Minibinder design against a PNKP phosphatase domain

This site asks a binder to satisfy exposed backbone hydrogen-bonding groups and cover hydrophobic side chains, all among acidic and basic residues that are costly to strip of water. The target is a polynucleotide kinase PNKP phosphatase domain-containing protein from Parvularcula. All structures and binding outcomes here are computed predictions, and none comes from an assay.

Target sequence: MDDAPIRPVIAMHQELTRAGHRVEIWSGRSDEVRVETDAWLAEHVGEGVSARHMRPRADYQSDVSLKEAWLLAEPQKPDLIFDDRQSVVDMWRRHGIVCAQVAPGDF

Starting minibinder, 93 residues: QRRSDSLRADIDLGGPLSRGDSLRILPPLDASGRPLSRAERIELFNSDDAVDRLARAARALVRYNPDAAGPIIEFARKNLSPANAERVVEAVR

In silico complex, binder last:
Amino acid sequence: MDDAPIRPVIAMHQELTRAGHRVEIWSGRSDEVRVETDAWLAEHVGEGVSARHMRPRADYQSDVSLKEAWLLAEPQKPDLIFDDRQSVVDMWRRHGIVCAQVAPGDF
Amino acid sequence: QRRSDSLRADIDLGGPLSRGDSLRILPPLDASGRPLSRAERIELFNSDDAVDRLARAARALVRYNPDAAGPIIEFARKNLSPANAERVVEAVR
Repeated sequence: MDDAPIRPVIAMHQELTRAGHRVEIWSGRSDEVRVETDAWLAEHVGEGVSARHMRPRADYQSDVSLKEAWLLAEPQKPDLIFDDRQSVVDMWRRHGIVCAQVAPGDF
Repeated sequence: QRRSDSLRADIDLGGPLSRGDSLRILPPLDASGRPLSRAERIELFNSDDAVDRLARAARALVRYNPDAAGPIIEFARKNLSPANAERVVEAVR
């Protein structure tokens, strides 16, 4: 359950990137782990991939609130989002964004 | 330099994504920063091997979570030729 969908998502991302789509990671994890996060992304998702946004340290707002604020500040809409947290998926869809939920609903 | 296994587990898209990560696929841009048209995107994603690999990956995701099928179909129909979109659609149904 917990690890199974990561490889298909990475594979889809790799094909889309190879074809010229751009990939951004928006992370609700504290920017205290940015170095580790960006290293992981570069290794497993793709060279040069890093987190465009991470949670500022000491910012404790919900993932929904945090990511919605980022969305409103960056009006360019993505063609597709992969996400698994139901509340965040619901928020993306409220804004008209196509969102492929990558794990069953209550994550 | 080394990454802890627990940090990797926390970043893995299957488990920790709900705690942190949204993976956003943005449209390709031309040199002036304009998103490519549908026709231009279709030309970018027209390799039989690339479409086959995308379809296989999409199928694997949908087998794990069937609710992903609709959004993947919508994406495929907007970004691929009708024939190539149908290959993805058939893989996830």

In the starting model, the binder strand from D21 to I25 forms backbone hydrogen bonds with target E24 and W26 on one side and target D79, L80 and F82 on the other. The binder's third helix lies along target P8, M12 and E15, and its fourth reaches target V98 to A100. Each step makes one swap in the current lead, the best design so far.

Step 1. What is modeled here is F45Y, and it appears to enhance binding. In this binder loop, phenylalanine rests against target L16 and A19. Tyrosine keeps A19, gives up L16 and hydrogen-bonds to target H21. The likely benefit is a ring that still covers nonpolar surface while offering the histidine a polar partner. F45Y is carried forward.

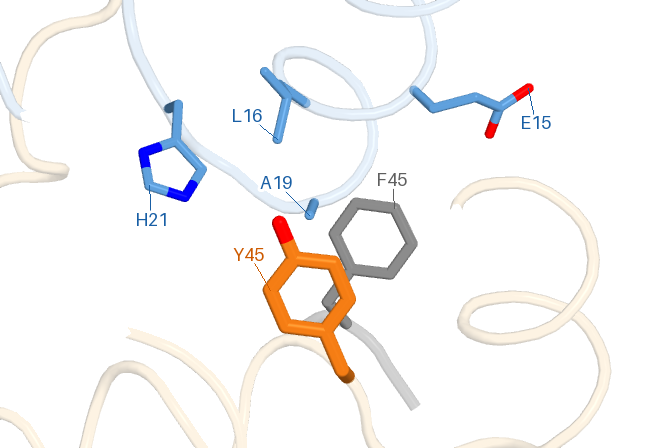
F45Y, with the old side chain gray, the new one orange, and target E15, L16, A19 and H21 blue. Each close-up shows one of several predicted models, with close polar atoms joined by dashes; the description keeps to bonds found in a majority of the models.

Step 2. Swapping in A60F is predicted to leave an equally good binder. Alanine in the third helix only grazes target P8, while phenylalanine lies across target R7, P8 and A11. Binder N65 meanwhile loses its hydrogen bond to the target Q101 backbone, which may offset the added coverage. The current lead stays.

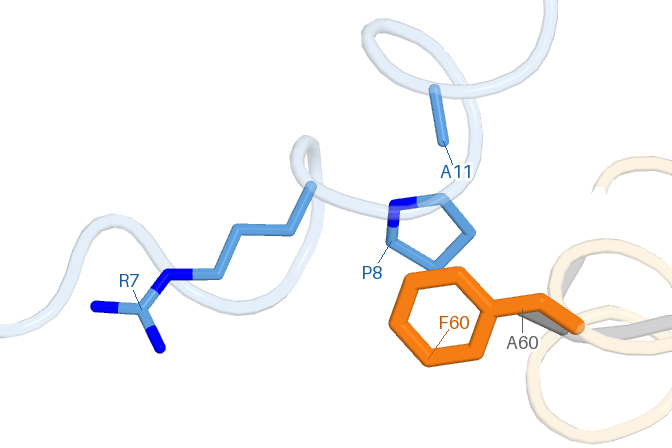
A60F beside target R7, P8 and A11.

Step 3. The G20R variant is computed to engage the target about as strongly as the current lead. Arginine in this loop keeps the backbone hydrogen bond to target K67, adds one to target G28 and forms a salt bridge with target D63. It also approaches target R55 and R85, so attraction and repulsion may cancel. Glycine stays.

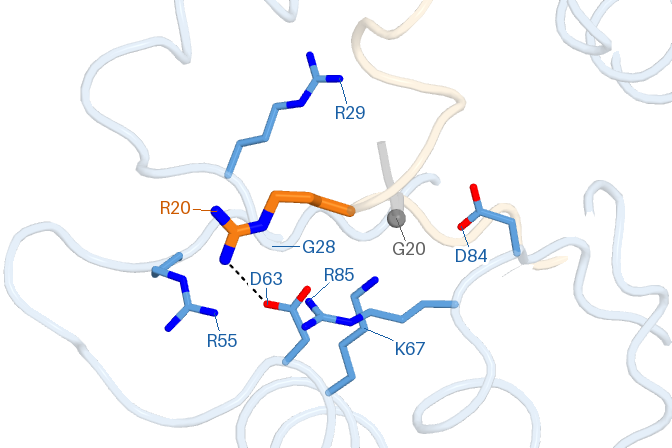
G20R among target G28, R55, D63, K67 and R85.

Step 4. Flag on L54D: predicted affinity loss. Leucine in the third helix sits against target M12 and L16, and aspartate trades these for a hydrogen bond to target H21. That bond probably cannot repay the cost of putting a carboxylate beside a hydrophobic patch. The swap is dropped.

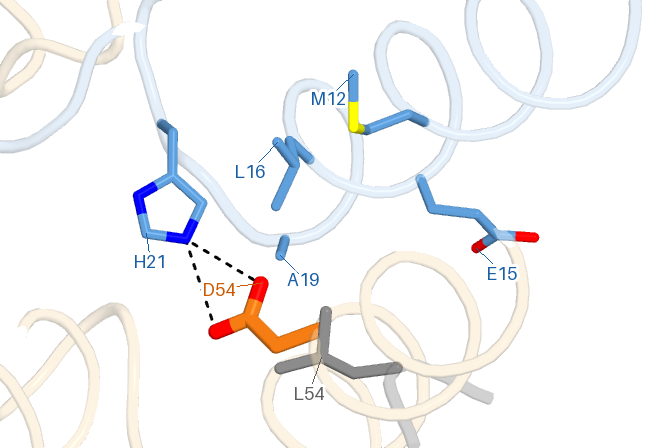
L54D with target M12, L16 and H21.

Step 5. The swap modeled is P16A, and it appears to leave binding essentially unaffected. The loop proline leans on target W40, whereas alanine only brushes target D84. Binder N65 gains a hydrogen bond to the target A103 backbone, so adjustments elsewhere may compensate. Proline stays.

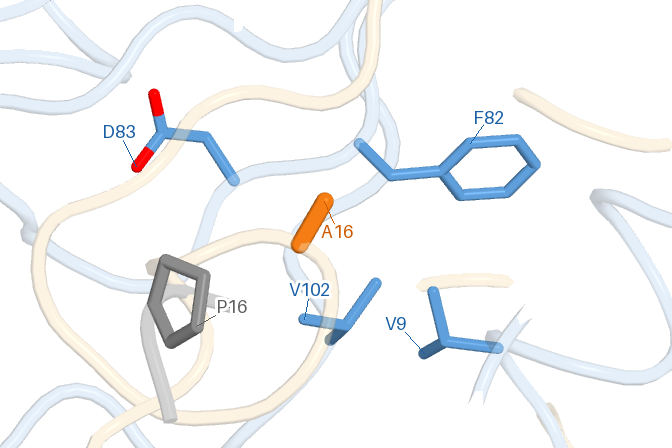
P16A, with the old binder laid onto the new pose, near target V9, F82, D83 and V102.

Step 6. Swapping in A68M is expected to leave binding about as good as before. Alanine in the fourth helix hardly reaches target A100 and Q101, while methionine contacts both, along with target F82 and V102. Binder L54 and A57 lose target L16 and A11, respectively, perhaps balancing the gain. The swap is not kept.

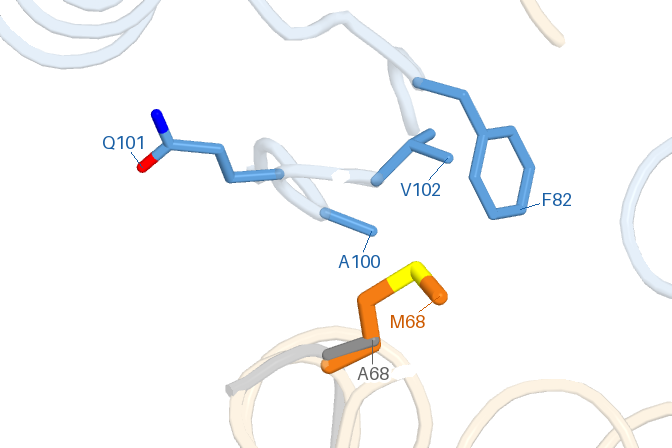
A68M with target F82, A100, Q101 and V102.

Step 7. In the prediction, the R8K variant engages the target about as strongly as the current lead. Arginine in the first helix skims target V33 and E36, and lysine makes no lasting contact. The swap preserves charge at a peripheral position, so little seems to be at stake. Arginine stays.

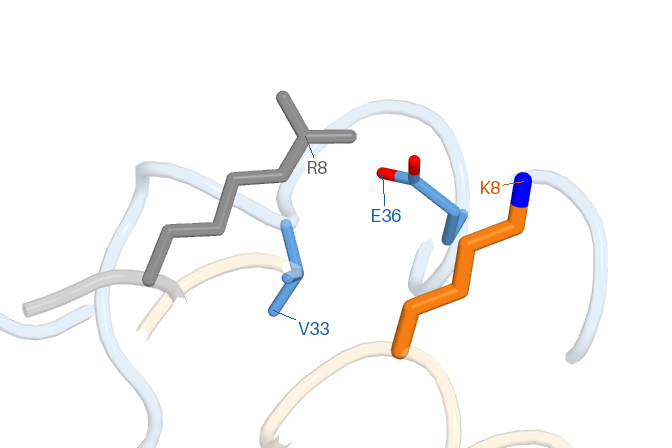
R8K, with the old binder laid onto the new pose, near target V33 and E36.

Step 8. Flag on L17F: a predicted no-op for affinity. The loop leucine touches target I10 and V45. Phenylalanine keeps these, adds target V9 and H13, and makes a backbone hydrogen bond with target I6. The contacts do not explain why this brings no gain. Leucine stays.

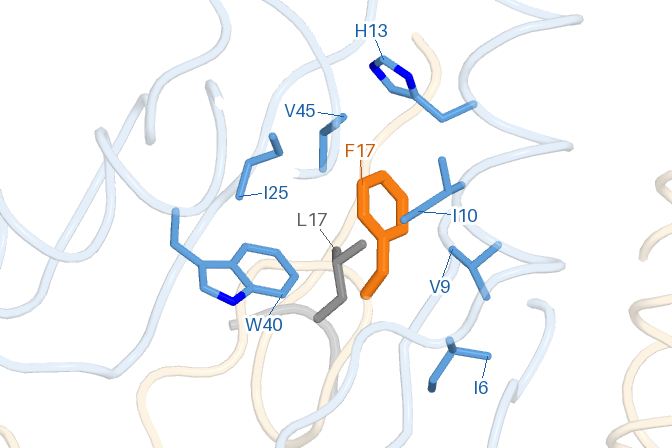
L17F among target I6, V9, I10, H13 and V45.

Step 9. This step models A60V, which appears to leave binding about the same. Valine turns a glancing contact with target P8 into a firmer one. Since phenylalanine also makes no clear difference here, covering this part of the target helix seems to be worth little. The current lead still carries only F45Y.

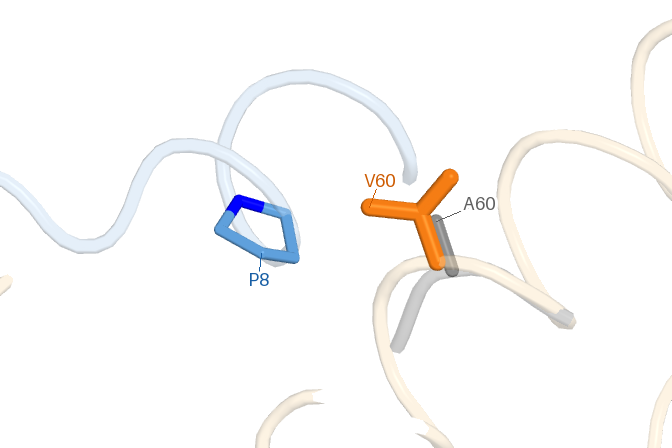
A60V beside target P8.

Step 10. Swapping in L26E is predicted to make a stronger binder. Glutamate, just past the binder strand, keeps leucine's backbone hydrogen bond with target R22 and its contacts with target R22 and E24, but loses target H21 and P78. An acid may suit the neighboring target R22, although no salt bridge appears. It also sits near the like charge of target E24, which loses its salt bridge to binder R24, so the contacts explain the gain poorly. L26E is carried forward.

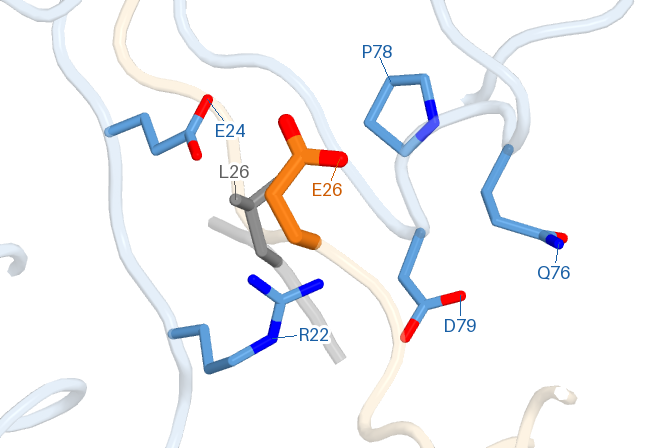
L26E with target R22, E24, Q76 and P78.

Step 11. The A68N variant is computed to engage the target far less strongly than the current lead. Where alanine makes only light contact, asparagine presses on target A100 and hydrogen-bonds to the target Q101 backbone. Partly burying its amide may cost more than that bond returns. Alanine stays.

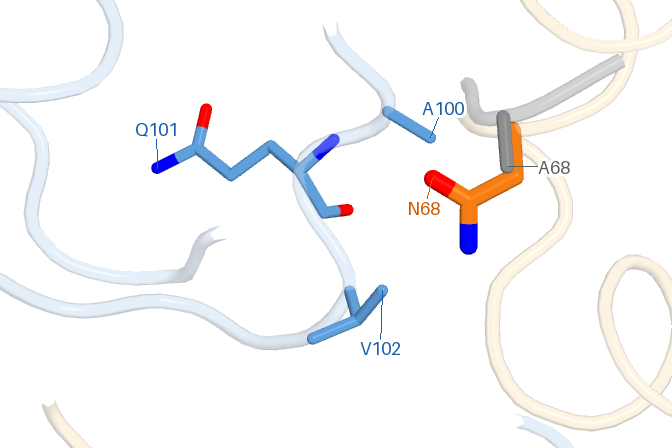
A68N beside target A100, Q101 and V102.

Step 12. Flag on Y45K: a large predicted affinity loss. Tyrosine lies against target G20 and H21 and hydrogen-bonds to the histidine, while lysine finds no stable partner. Together with step 1, this suggests that both ring and hydroxyl matter, and that a flexible cation replaces neither. Tyrosine stays.

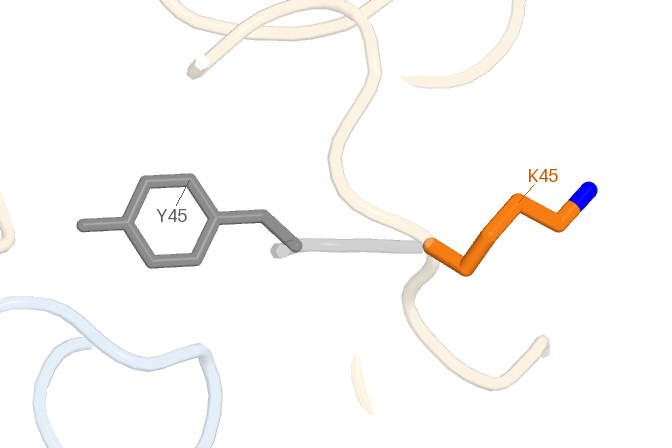
Y45K, with the old binder laid onto the new pose and no target residue close enough to draw.

Step 13. What is modeled here is I72L, and it appears to impair binding severely. Both isomers contact target F82 from the fourth helix, so the direct contacts do not explain the result. Moving the side-chain branch might alter how the helix seats against the rest of the binder. The swap is dropped.

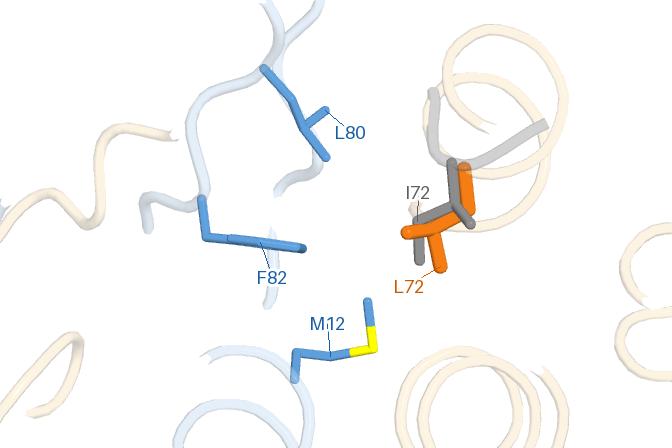
I72L with target M12, L80 and F82.

Step 14. Swapping in A68L is expected to leave a much weaker binder. Leucine makes fuller contact than alanine with target A100 and Q101, and reaches target V102. Polarity alone therefore cannot explain this position. Leucine and asparagine both branch at the gamma carbon and may crowd a space that flexible, unbranched methionine can fit, though methionine's result comes from an earlier lead. Alanine stays.

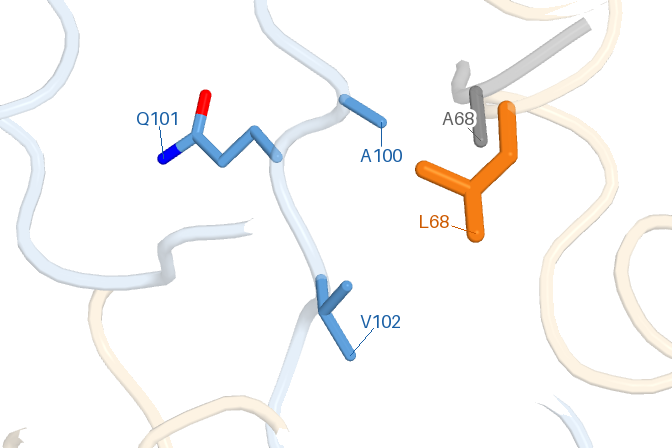
A68L beside target A100, Q101 and V102.

Step 15. The P27E variant is predicted to engage the target less strongly than the current lead. Proline makes a backbone hydrogen bond to target R22 and rests on target Q76. Glutamate loses both interactions and only skirts target R22 and D79. The rigid proline probably holds this loop in a useful shape, and it is retained.

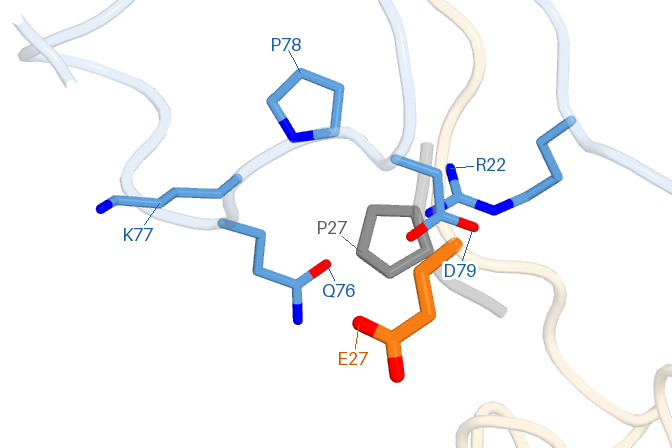
P27E with target R22, Q76 and D79.

Step 16. Flag on P16F: a large computed affinity loss. Proline sits against target T37, W40 and L41. Phenylalanine leaves T37 and extends to target I10, I25 and V45, while binder L17 loses target I10 and I25. Since small alanine is tolerated in step 5, the likely trouble is bulk that displaces a neighbor. Proline stays.

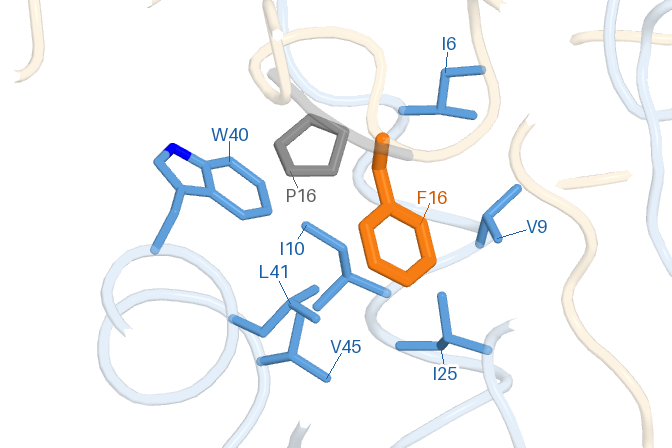
P16F, with the old binder laid onto the new pose, among target I10, I25, W40, L41 and V45.

Step 17. The swap modeled is R24V, and it appears to enhance binding. Valine keeps arginine's backbone pairing with target E24 and its contacts with target W26, P78 and I81, and also nestles against E24. Arginine lacks its original salt bridge in the current lead, so a strand-favoring, beta-branched residue plausibly suits these largely nonpolar neighbors better. R24V is carried forward.

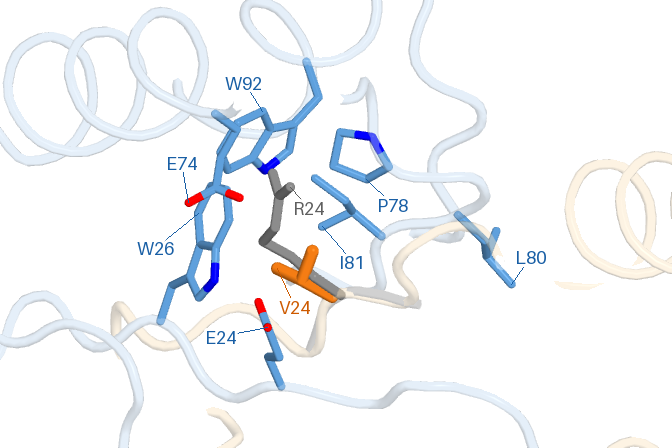
R24V among target E24, W26, P78 and I81.

Step 18. Swapping in G20F is predicted to leave an equally good binder. Glycine and phenylalanine make the same backbone hydrogen bonds to target G28 and K67, and the ring adds no contact. Taken with step 3, this suggests that the position works through its main chain. Glycine stays.

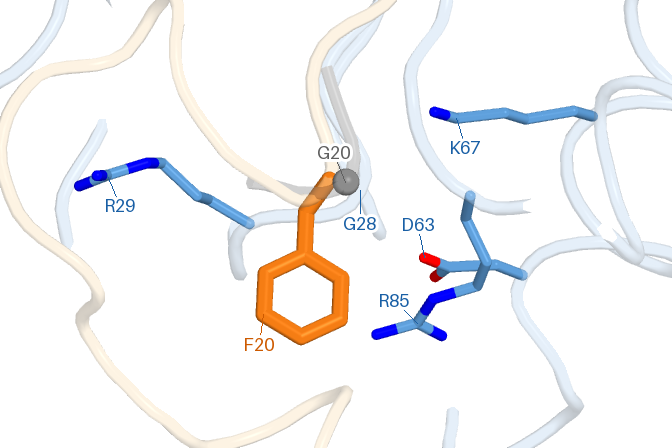
G20F with target G28, R29, D63, K67 and R85.

Step 19. In the model, the P28V variant engages the target less strongly than the current lead. Proline lightly touches target R22 and D79, whereas valine settles against R22. Binder L29 loses that same arginine, binder R41 loses its salt bridge with target D79, and binder L61 loses target M12. Removing proline may reshape the loop and disturb contacts beyond it. The swap is dropped.

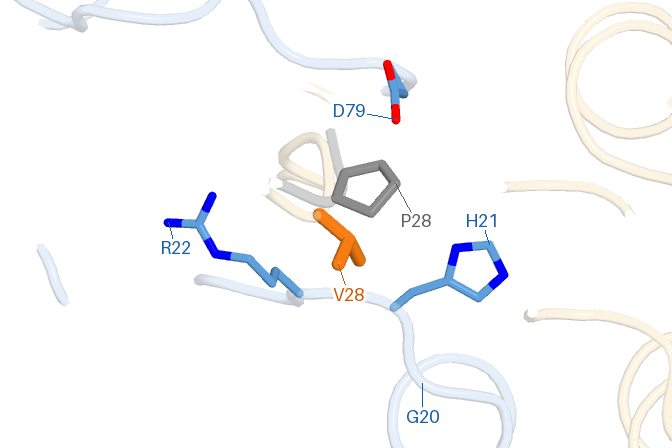
P28V near target G20, H21, R22 and D79.

The best design overall is the lead from step 17, carrying F45Y, L26E and R24V. It is predicted to bind far better than the start, and its interface is modeled with confidence.

Final sequence: QRRSDSLRADIDLGGPLSRGDSLVIEPPLDASGRPLSRAERIELYNSDDAVDRLARAARALVRYNPDAAGPIIEFARKNLSPANAERVVEAVR

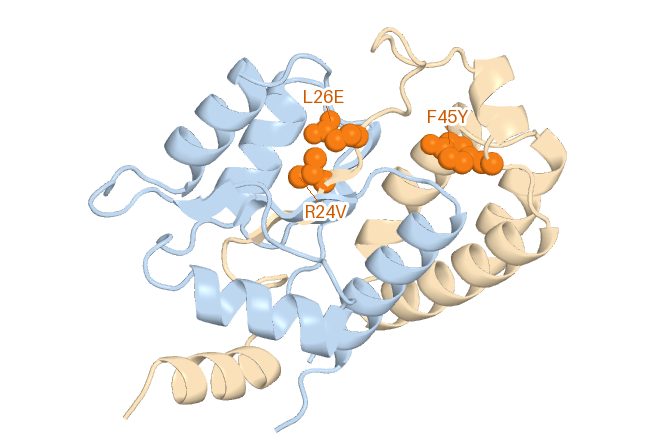
The final complex, with the target pale blue, the binder pale orange, and the side chains changed by R24V, L26E and F45Y as orange spheres.

For this target, the predictions favor a binder strand at positions 21 to 25 that pairs with target backbone on both sides. Polar binder D21 and S22 meet target S27, K67 and D83, while hydrophobic binder L23, V24 and I25 cover target V23, W26, L80, I81 and F82. Of these strand positions only 24 is varied, and valine is preferred to arginine once glutamate occupies position 26. That glutamate is itself favored over leucine, for unclear reasons.

Beyond the strand, the models favor prolines at binder positions 27 and 28, a tyrosine at 45 that hydrogen-bonds to target H21, leucine at 54 over target M12 and L16, and isoleucine at 72 against target F82. Binder L61 and F75 extend the hydrophobic face but are untested. Binder positions 8, 17, 20 and 60 accept the swaps tried without predicted benefit.

The predictions argue against lysine at binder position 45, aspartate at 54, a bulky ring at 16, leucine or asparagine at 68, and even the conservative change to leucine at 72. They give little reward for extra contact alone, and favor side chains that match the local chemistry without displacing their neighbors.